Designing a minibinder for Arabidopsis DJ-1 protein homolog F

Our target is the PfpI endopeptidase domain of DJ-1 protein homolog F from Arabidopsis thaliana.

Target sequence: TSLLFLIGDCVEDYSINVPFKAFQALGCKVDAVTPTKKRGEKCATIVHDLEDGRQLPTEKFGHNFYVTVAWDDVSVDDYDCIVVPGGRSPELLVMNPKAVELVRKFVEKGKFVAAIGMGNWLLAATGALKKKRCASSYGTKVAVKVAGGEIVESERCVTDDKLVTAASTSDLPAFLYALSTALG

Starting binder: GEVLEELEEIEEEIEELESVEEAEALIDKLKRVLEKTSFSPEVKRFIGRFGRRMIRRAAAKLDDEERKEIMVLVVRAFVRAAREVAREEEENN

In silico complex, binder last:
């Protein structure tokens, strides 16, 4: 089983590190890629915390993360799943046609596509959510609805065929469960 | 409440993890706290099994520093998830 994580600068620290390292420890092939950096180069990571009384999270730097594969070496056929973590990196990735096209290729090839938190924003932009049942964070609901996704308000992690979506990093346990079950 | 206080205790214990045995015990403690939350039984069982599996594979394959990093990361992420659920339950009551 093999997973490709599509990341960029300011990717959310838990949403990249937890699934990446968890599946790596389970013996899966896991890679992280971004269109604008070479293998071994660093992406800054951020941690989002929602403190009591706030409507939006605070943001601080995390542990960083390193690209493991060069963009030009990526083949969709080498992976079972593409995962889009949260944070601020989806803001950059959605502006990059290469990133959008890569996600679309995974969809076209019938591969699993997964996103958590703000990663759902990138999926919305790719058209991957059209007529799909989804989880969504508060910050992505409008984008998901505009893209034609059907938000399941009562569920924080949703699997619809080959699409797995989770609302936030507090849903990482459910996200890992859903991915493990789907890919198993 | 009581769940949130127990989770704080677990977070403090994470900082002191030195061994696989301690990490497994902490996963067991977390699982008992999760029995007081609205996570589904399937997810609660997965957390326990997945956490132990990861710790054991890390012990078999990674050096001490990498093992500790993975143990801390996984337990902390699950505790953060549990805190969010517990806070939502208190707000809805």
């Amino acid at each position: 089983t093999s997973l490709l994580f599509l990341i960029g600068d300011c990717v959310e620290d838990y949403s990249i590190n937890v699934p990446f390292k968890a599946f790596q420890a389970l013996g899966c092939k896991v890679d992280a890629v971004t269109p604008t950096k070479k293998r071994g180069e660093k992406c800054a990571t951020i941690v989002h915390d929602l403190e009591d009384g706030r409507q939006l999270p605070t943001e601080k730097f995390g542990h960083n993360f390193y690209v493991t594969v060069a963009w030009d070496d990526v083949s969709v056929d080498d992976y079972d799943c593409i995962v889009v973590p949260g944070g601020r990196s989806p803001e950059l990735l959605v502006m990059n046609p290469k990133a959008v096209e890569l996600v679309r290729k995974f969809v076209e090839k019938g591969k699993f596509v997964a996103a958590i938190g703000m990663g759902n924003w990138l999926l919305a932009a790719t058209g991957a959510l059209k007529k799909k049942r989804c989880a969504s964070s508060y910050g992505t609901k409008v984008a998901v609805k505009v893209a034609g996704g059907e938000i399941v308000e009562s569920e924080r992690c949703v699997t619809d065929d080959k699409l797995v979506t989770a609302a936030s990093t507090s849903d990482l346990p459910a996200f890992l469960y859903a991915l493990s079950t789907a890919l198993g | 409440g009581e769940v949130l206080e127990e989770l704080e205790e677990i977070e403090e214990e994470i900082e002191e993890l030195e061994s696989v045995e301690e990490a497994e015990a902490l996963i067991d403690k977390l699982k008992r706290v999760l029995e007081k939350t609205s996570f589904s039984p399937e997810v609660k069982r997965f957390i326990g099994r997945f956490g132990r599996r990861m710790i054991r594979r890390a012990a078999a394959k990674l050096d001490d520093e990498e093992r500790k990093e993975i143990m801390v990361l996984v337990v902390r992420a699950f505790v953060r998830a549990a805190r969010e659920v517990a806070r939502e339950e208190e707000e809805n009551n």

Every structure and outcome here is a computer prediction, with nothing measured in a lab.

1. We begin with the binder swaps V43M, F46T and E84Q, which lower predicted affinity relative to the starting design, our parent sequence. Positions 43 and 46 lie in helix 3, and 84 in helix 4. Neither design docks reliably, so contacts cannot tell us why.

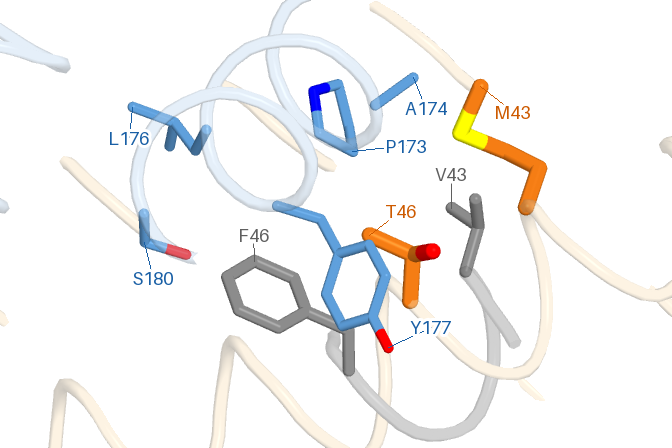
F46T and V43M near target Leu176 and Tyr177, with old side chains gray, new ones orange and target residues blue. Only one of the repeated predictions is pictured each time, with dashes for its possible hydrogen bonds; some don't hold up in repeat predictions, and the text doesn't count them.

2. In the modelled complex, the G48A, F50W and L73A variant binds less favorably than the parent sequence. Helix 3 gains bulk and helix 4 loses some, but we still have no trustworthy placement to interpret.

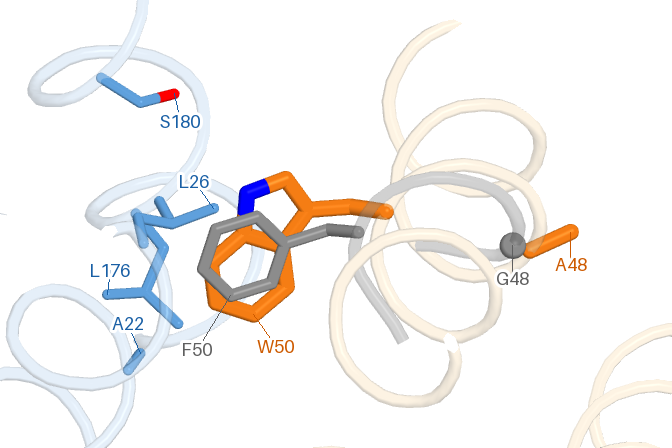
F50W and G48A with target Ala22, Leu26 and Leu176.

3. If we apply V43E, L73E and R87A, predicted binding goes down. Helices 3 and 4 become more negative, and docking remains too uncertain to explain the loss. We keep the starting design.

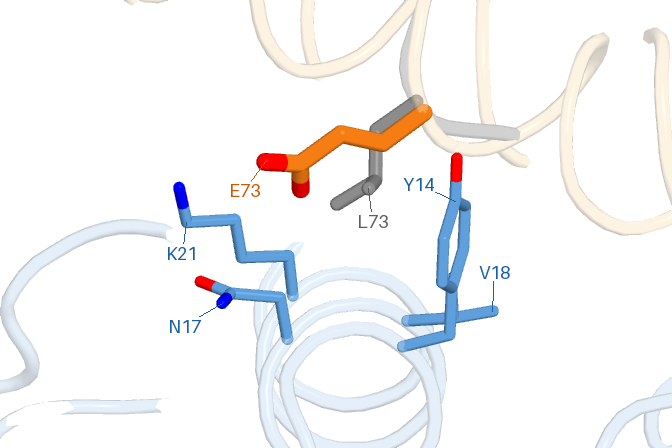
L73E with target Tyr14, Asn17, Val18 and Lys21.

4. The binder carrying R45Q, D63P and E89D gains predicted affinity and becomes the parent sequence. Its Gln45 in helix 3, Pro63 in a loop and Asp89 in helix 4 make no consistent contact with the target. Proline may stiffen the loop, but the contacts don't explain the gain.

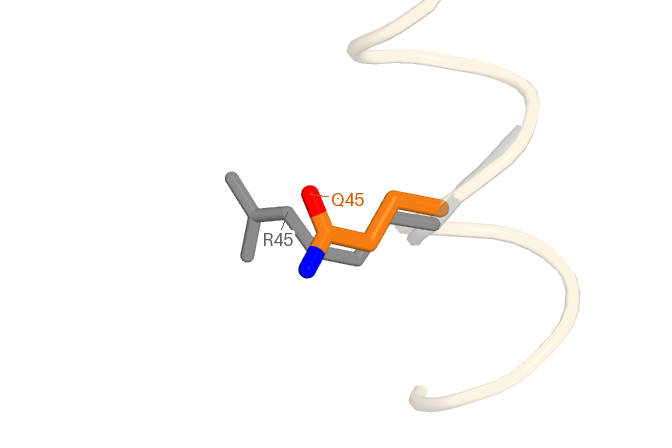
R45Q, with no target residue close enough to draw.

5. With I47K, R57H and A81K, the modelled variant binds far less favorably. In the parent sequence, Ile47 in helix 3 and Ala81 in helix 4 both rest against target Pro173, and Ala81 also meets target Ser170. Binder Arg57 lies against target Leu26 and hydrogen-bonds to its backbone. The variant no longer docks reliably, perhaps because long, charged lysines fit poorly around a nonpolar proline ring.

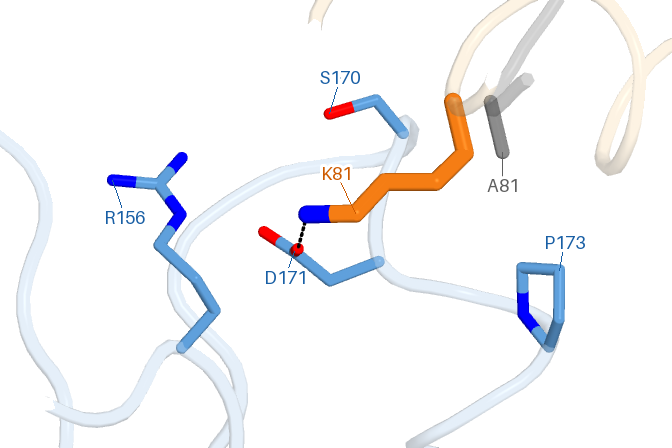
A81K with target Arg156, Ser170, Asp171 and Pro173.

6. If we make F39Y, I70F and V74M, predicted binding goes up, and we carry all three forward. In a binder loop, Tyr39 hydrogen-bonds to the backbone of target Ser170, where phenylalanine had no lasting contact. In helix 4, Phe70 keeps isoleucine's contact with target Lys21 and adds Ala25, while Met74 newly reaches target Val18. Larger nonpolar side chains plausibly cover this target helix better, though we cannot credit any single swap.

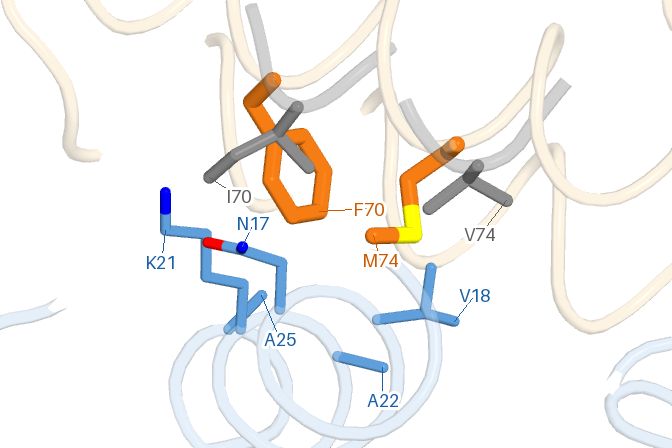
I70F and V74M with target Val18, Lys21, Ala22 and Ala25.

7. Compared with the parent sequence, the binder carrying F46V, R57I and A77R shows a large loss of predicted affinity. Beforehand, binder Phe46 meets target Leu176 and Tyr177, binder Arg57 meets Leu26, and Ala77 in helix 4 sits against target Tyr14. Afterward, the placement is uncertain. Losing an aromatic ring could hurt, as could crowding arginine into an alanine's space.

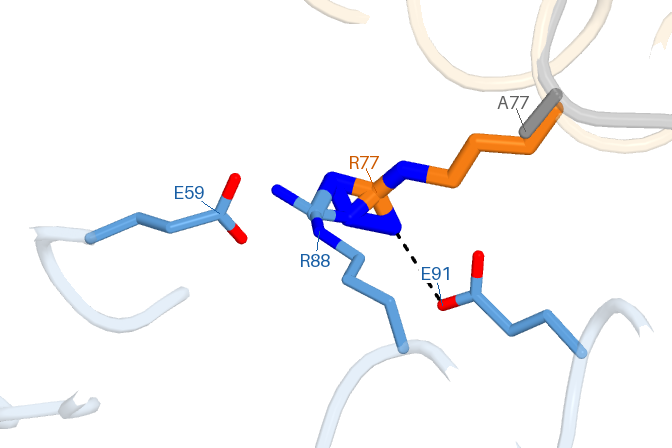
A77R, with the old binder laid onto the new pose, beside target Glu59, Arg88 and Glu91.

8. In the computed complex, the K31E, V43E, G51L and E84K variant binds more favorably and becomes the parent sequence. Binder position 43 trades a nonpolar contact with target Ala174 for a salt bridge to Arg156, a plausible source of the gain. V43E also appeared in the losing third step, so its company seems to matter. Binder position 84 still touches target Ser170, while 31 in helix 2 and 51 in helix 3 stay off the interface. Elsewhere, binder Met74 adds target Lys21 and Ala22, and binder Val85 reaches Arg156.

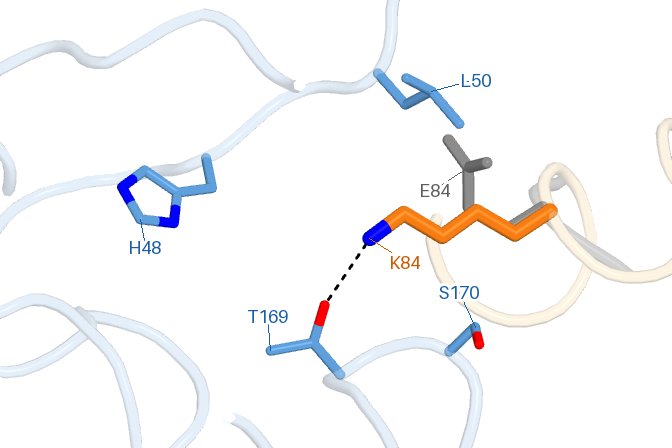
E84K with target His48, Leu50, Thr169 and Ser170.

9. If we apply L34I, Y39F and M74T, predicted binding drops sharply. Binder Met74 spans target Val18, Lys21 and Ala22, whereas the short, branched threonine only grazes Val18. Its neighbors Phe70 and Leu73 lose target Ala25 and Val18, respectively, and new contacts elsewhere suggest a shifted fit. Binder Phe39 meets target Arg156 more fully than tyrosine does, and position 34 in helix 2 stays out of contact. Lost reach at 74 is therefore our likeliest explanation.

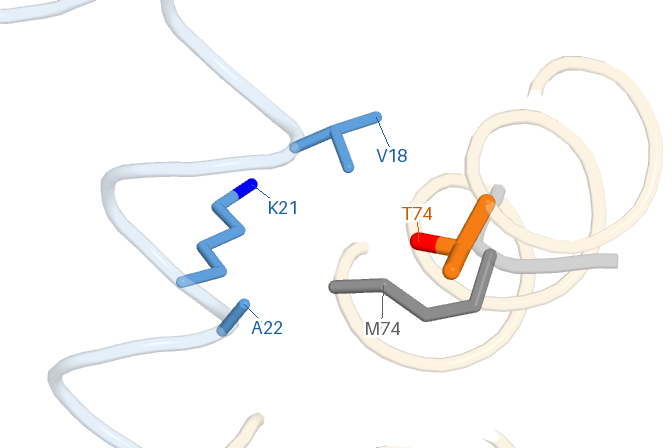
M74T with target Val18, Lys21 and Ala22.

10. The binder carrying F46R, R56M and A77L has far lower predicted affinity than the parent sequence. No dependable docking remains. Arginine puts a charge where binder Phe46 met target Leu176 and Tyr177, and leucine may be too bulky where binder Ala77 met Tyr14. Binder Arg56, in helix 3, had no regular contact to lose.

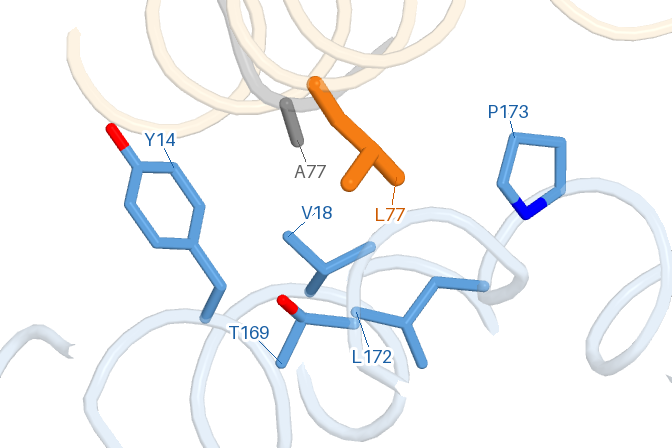
A77L with target Tyr14, Val18, Leu172 and Pro173.

11. In the modelled complex, the F46I, A81F and R87P variant binds far less favorably. Binder Ile46 keeps target Tyr177 but loses Leu176. Proline at 87 removes a salt bridge to target Asp52 and may distort helix 4. Binder Phe81 retains alanine's contacts and adds target Tyr14, Val18, Thr169 and Leu172. Notice that touching more residues does not guarantee a better design: the ring may crowd the site, or the other swaps may mask a benefit.

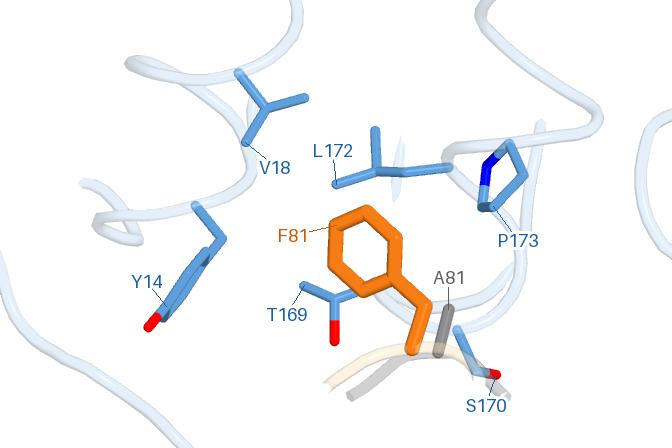
A81F with target Tyr14, Val18, Ser170 and Pro173.

12. If we make F50D, A59V and E69D, predicted binding rises, giving us a new parent sequence. In helix 3, Phe50 lies against target Ala22 and Leu176, whereas aspartate merely brushes Tyr177. Binder Met54 picks up target Leu176, and binder Phe46 exchanges Leu176 for Ala174. Positions 59 and 69, in helices 3 and 4, remain off the interface. Removing the ring may let helix 3 settle differently, but the contacts offer no clear explanation.

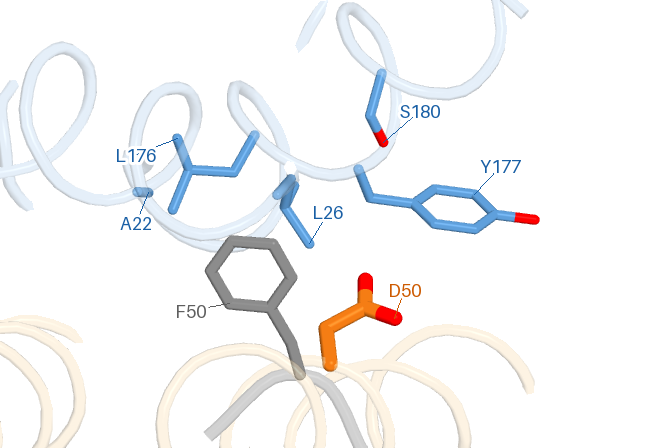
F50D with target Ala22, Leu26, Leu176 and Tyr177.

13. The binder carrying Y39F, K61L, V72L and L73Q shows a large loss of predicted affinity. Binder Leu73 covers target Tyr14, Asn17 and Val18. Glutamine keeps only Asn17 of these, while hydrogen-bonding to target Asp13 and Lys21, and those bonds may not repay the lost nonpolar packing. The binder's contact from position 39 to target Arg156 also weakens, and its Ile47 leaves Pro173. Binder position 61 stays marginal, and 72 stays out of contact.

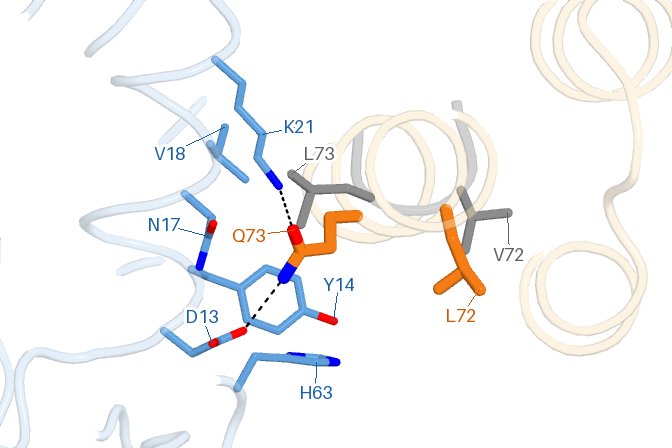
L73Q and V72L with target Asp13, Tyr14, Asn17, Val18 and Lys21.

14. In the computed complex, the Y39I, M74K and A77S variant binds far less favorably than the parent sequence. The original side chains meet target Arg156, the patch around Val18, and Tyr14, respectively, while the variant has no reliable placement. Lysine at 74 may be repelled by target Lys21, and serine's hydroxyl may be costly to bury.

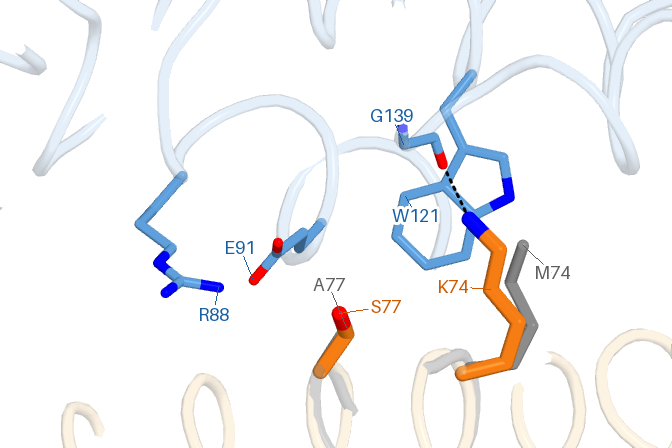
M74K and A77S, with the old binder laid onto the new pose, beside target Arg88, Glu91 and Trp121.

15. If we apply M74Q, R76M and R80K, all in helix 4, predicted binding stays about flat, and we keep the parent sequence. Binder Gln74 replaces methionine's packing with a hydrogen bond to the backbone of target Val18, suggesting that an uncharged side chain of similar length can serve here. Binder Met76 and Lys80 still lean on target Tyr14. Arg80's salt bridge to target Asp49 and hydrogen bond to the His48 backbone disappear, so they may be dispensable or compensated.

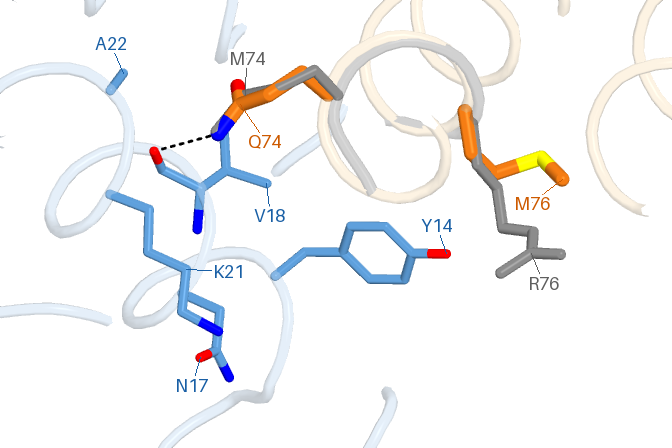
M74Q and R76M with target Tyr14, Val18, Lys21 and Ala22.

Our best design comes from step 12 and also carries the swaps of steps 4, 6 and 8. It is predicted to bind far better than the start, with a confidently modelled interface.

Final binder: GEVLEELEEIEEEIEELESVEEAEALIDKLERVLEKTSYSPEEKQFIGRDLRRMIRRAVAKLPDEERKDFMVLMVRAFVRAARKVAREDEENN

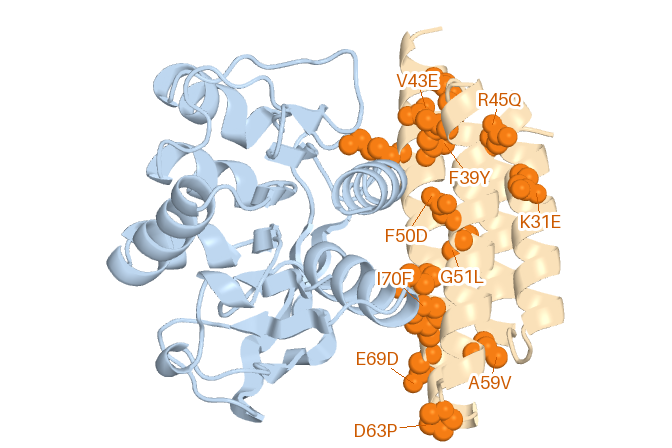
The whole final complex, with the target pale blue, the binder pale orange and side chains that differ from the start as orange spheres.

So what does this target want? The predictions favor a largely nonpolar face built from binder helices 3 and 4, although the swaps came in groups and each preference is an inference. On helix 4, they favor aromatic Phe70, nonpolar Leu73 and a long, uncharged residue at 74 against the target stretch from Tyr14 to Ala25. Small alanines suit binder positions 77 and 81, facing target Tyr14 and Pro173. Long side chains at 76 and 80 also rest on Tyr14, and binder Phe78, never varied, covers target Pro173 and Leu176.

On helix 3, the favored design sets aromatic Phe46 against target Tyr177, nonpolar Ile47 against target Pro173, and its Arg53, Met54 and Arg57 around target Leu26. Polar partners complete the face: binder Glu43 pairs with target Arg156, which binder Tyr39 also touches, and binder Glu42 hydrogen-bonds to target Tyr177.

The predictions disfavor combinations that remove the ring at binder position 46, enlarge 77 or 81, put lysine at 47 or 74, shorten 74, or make 73 small or polar.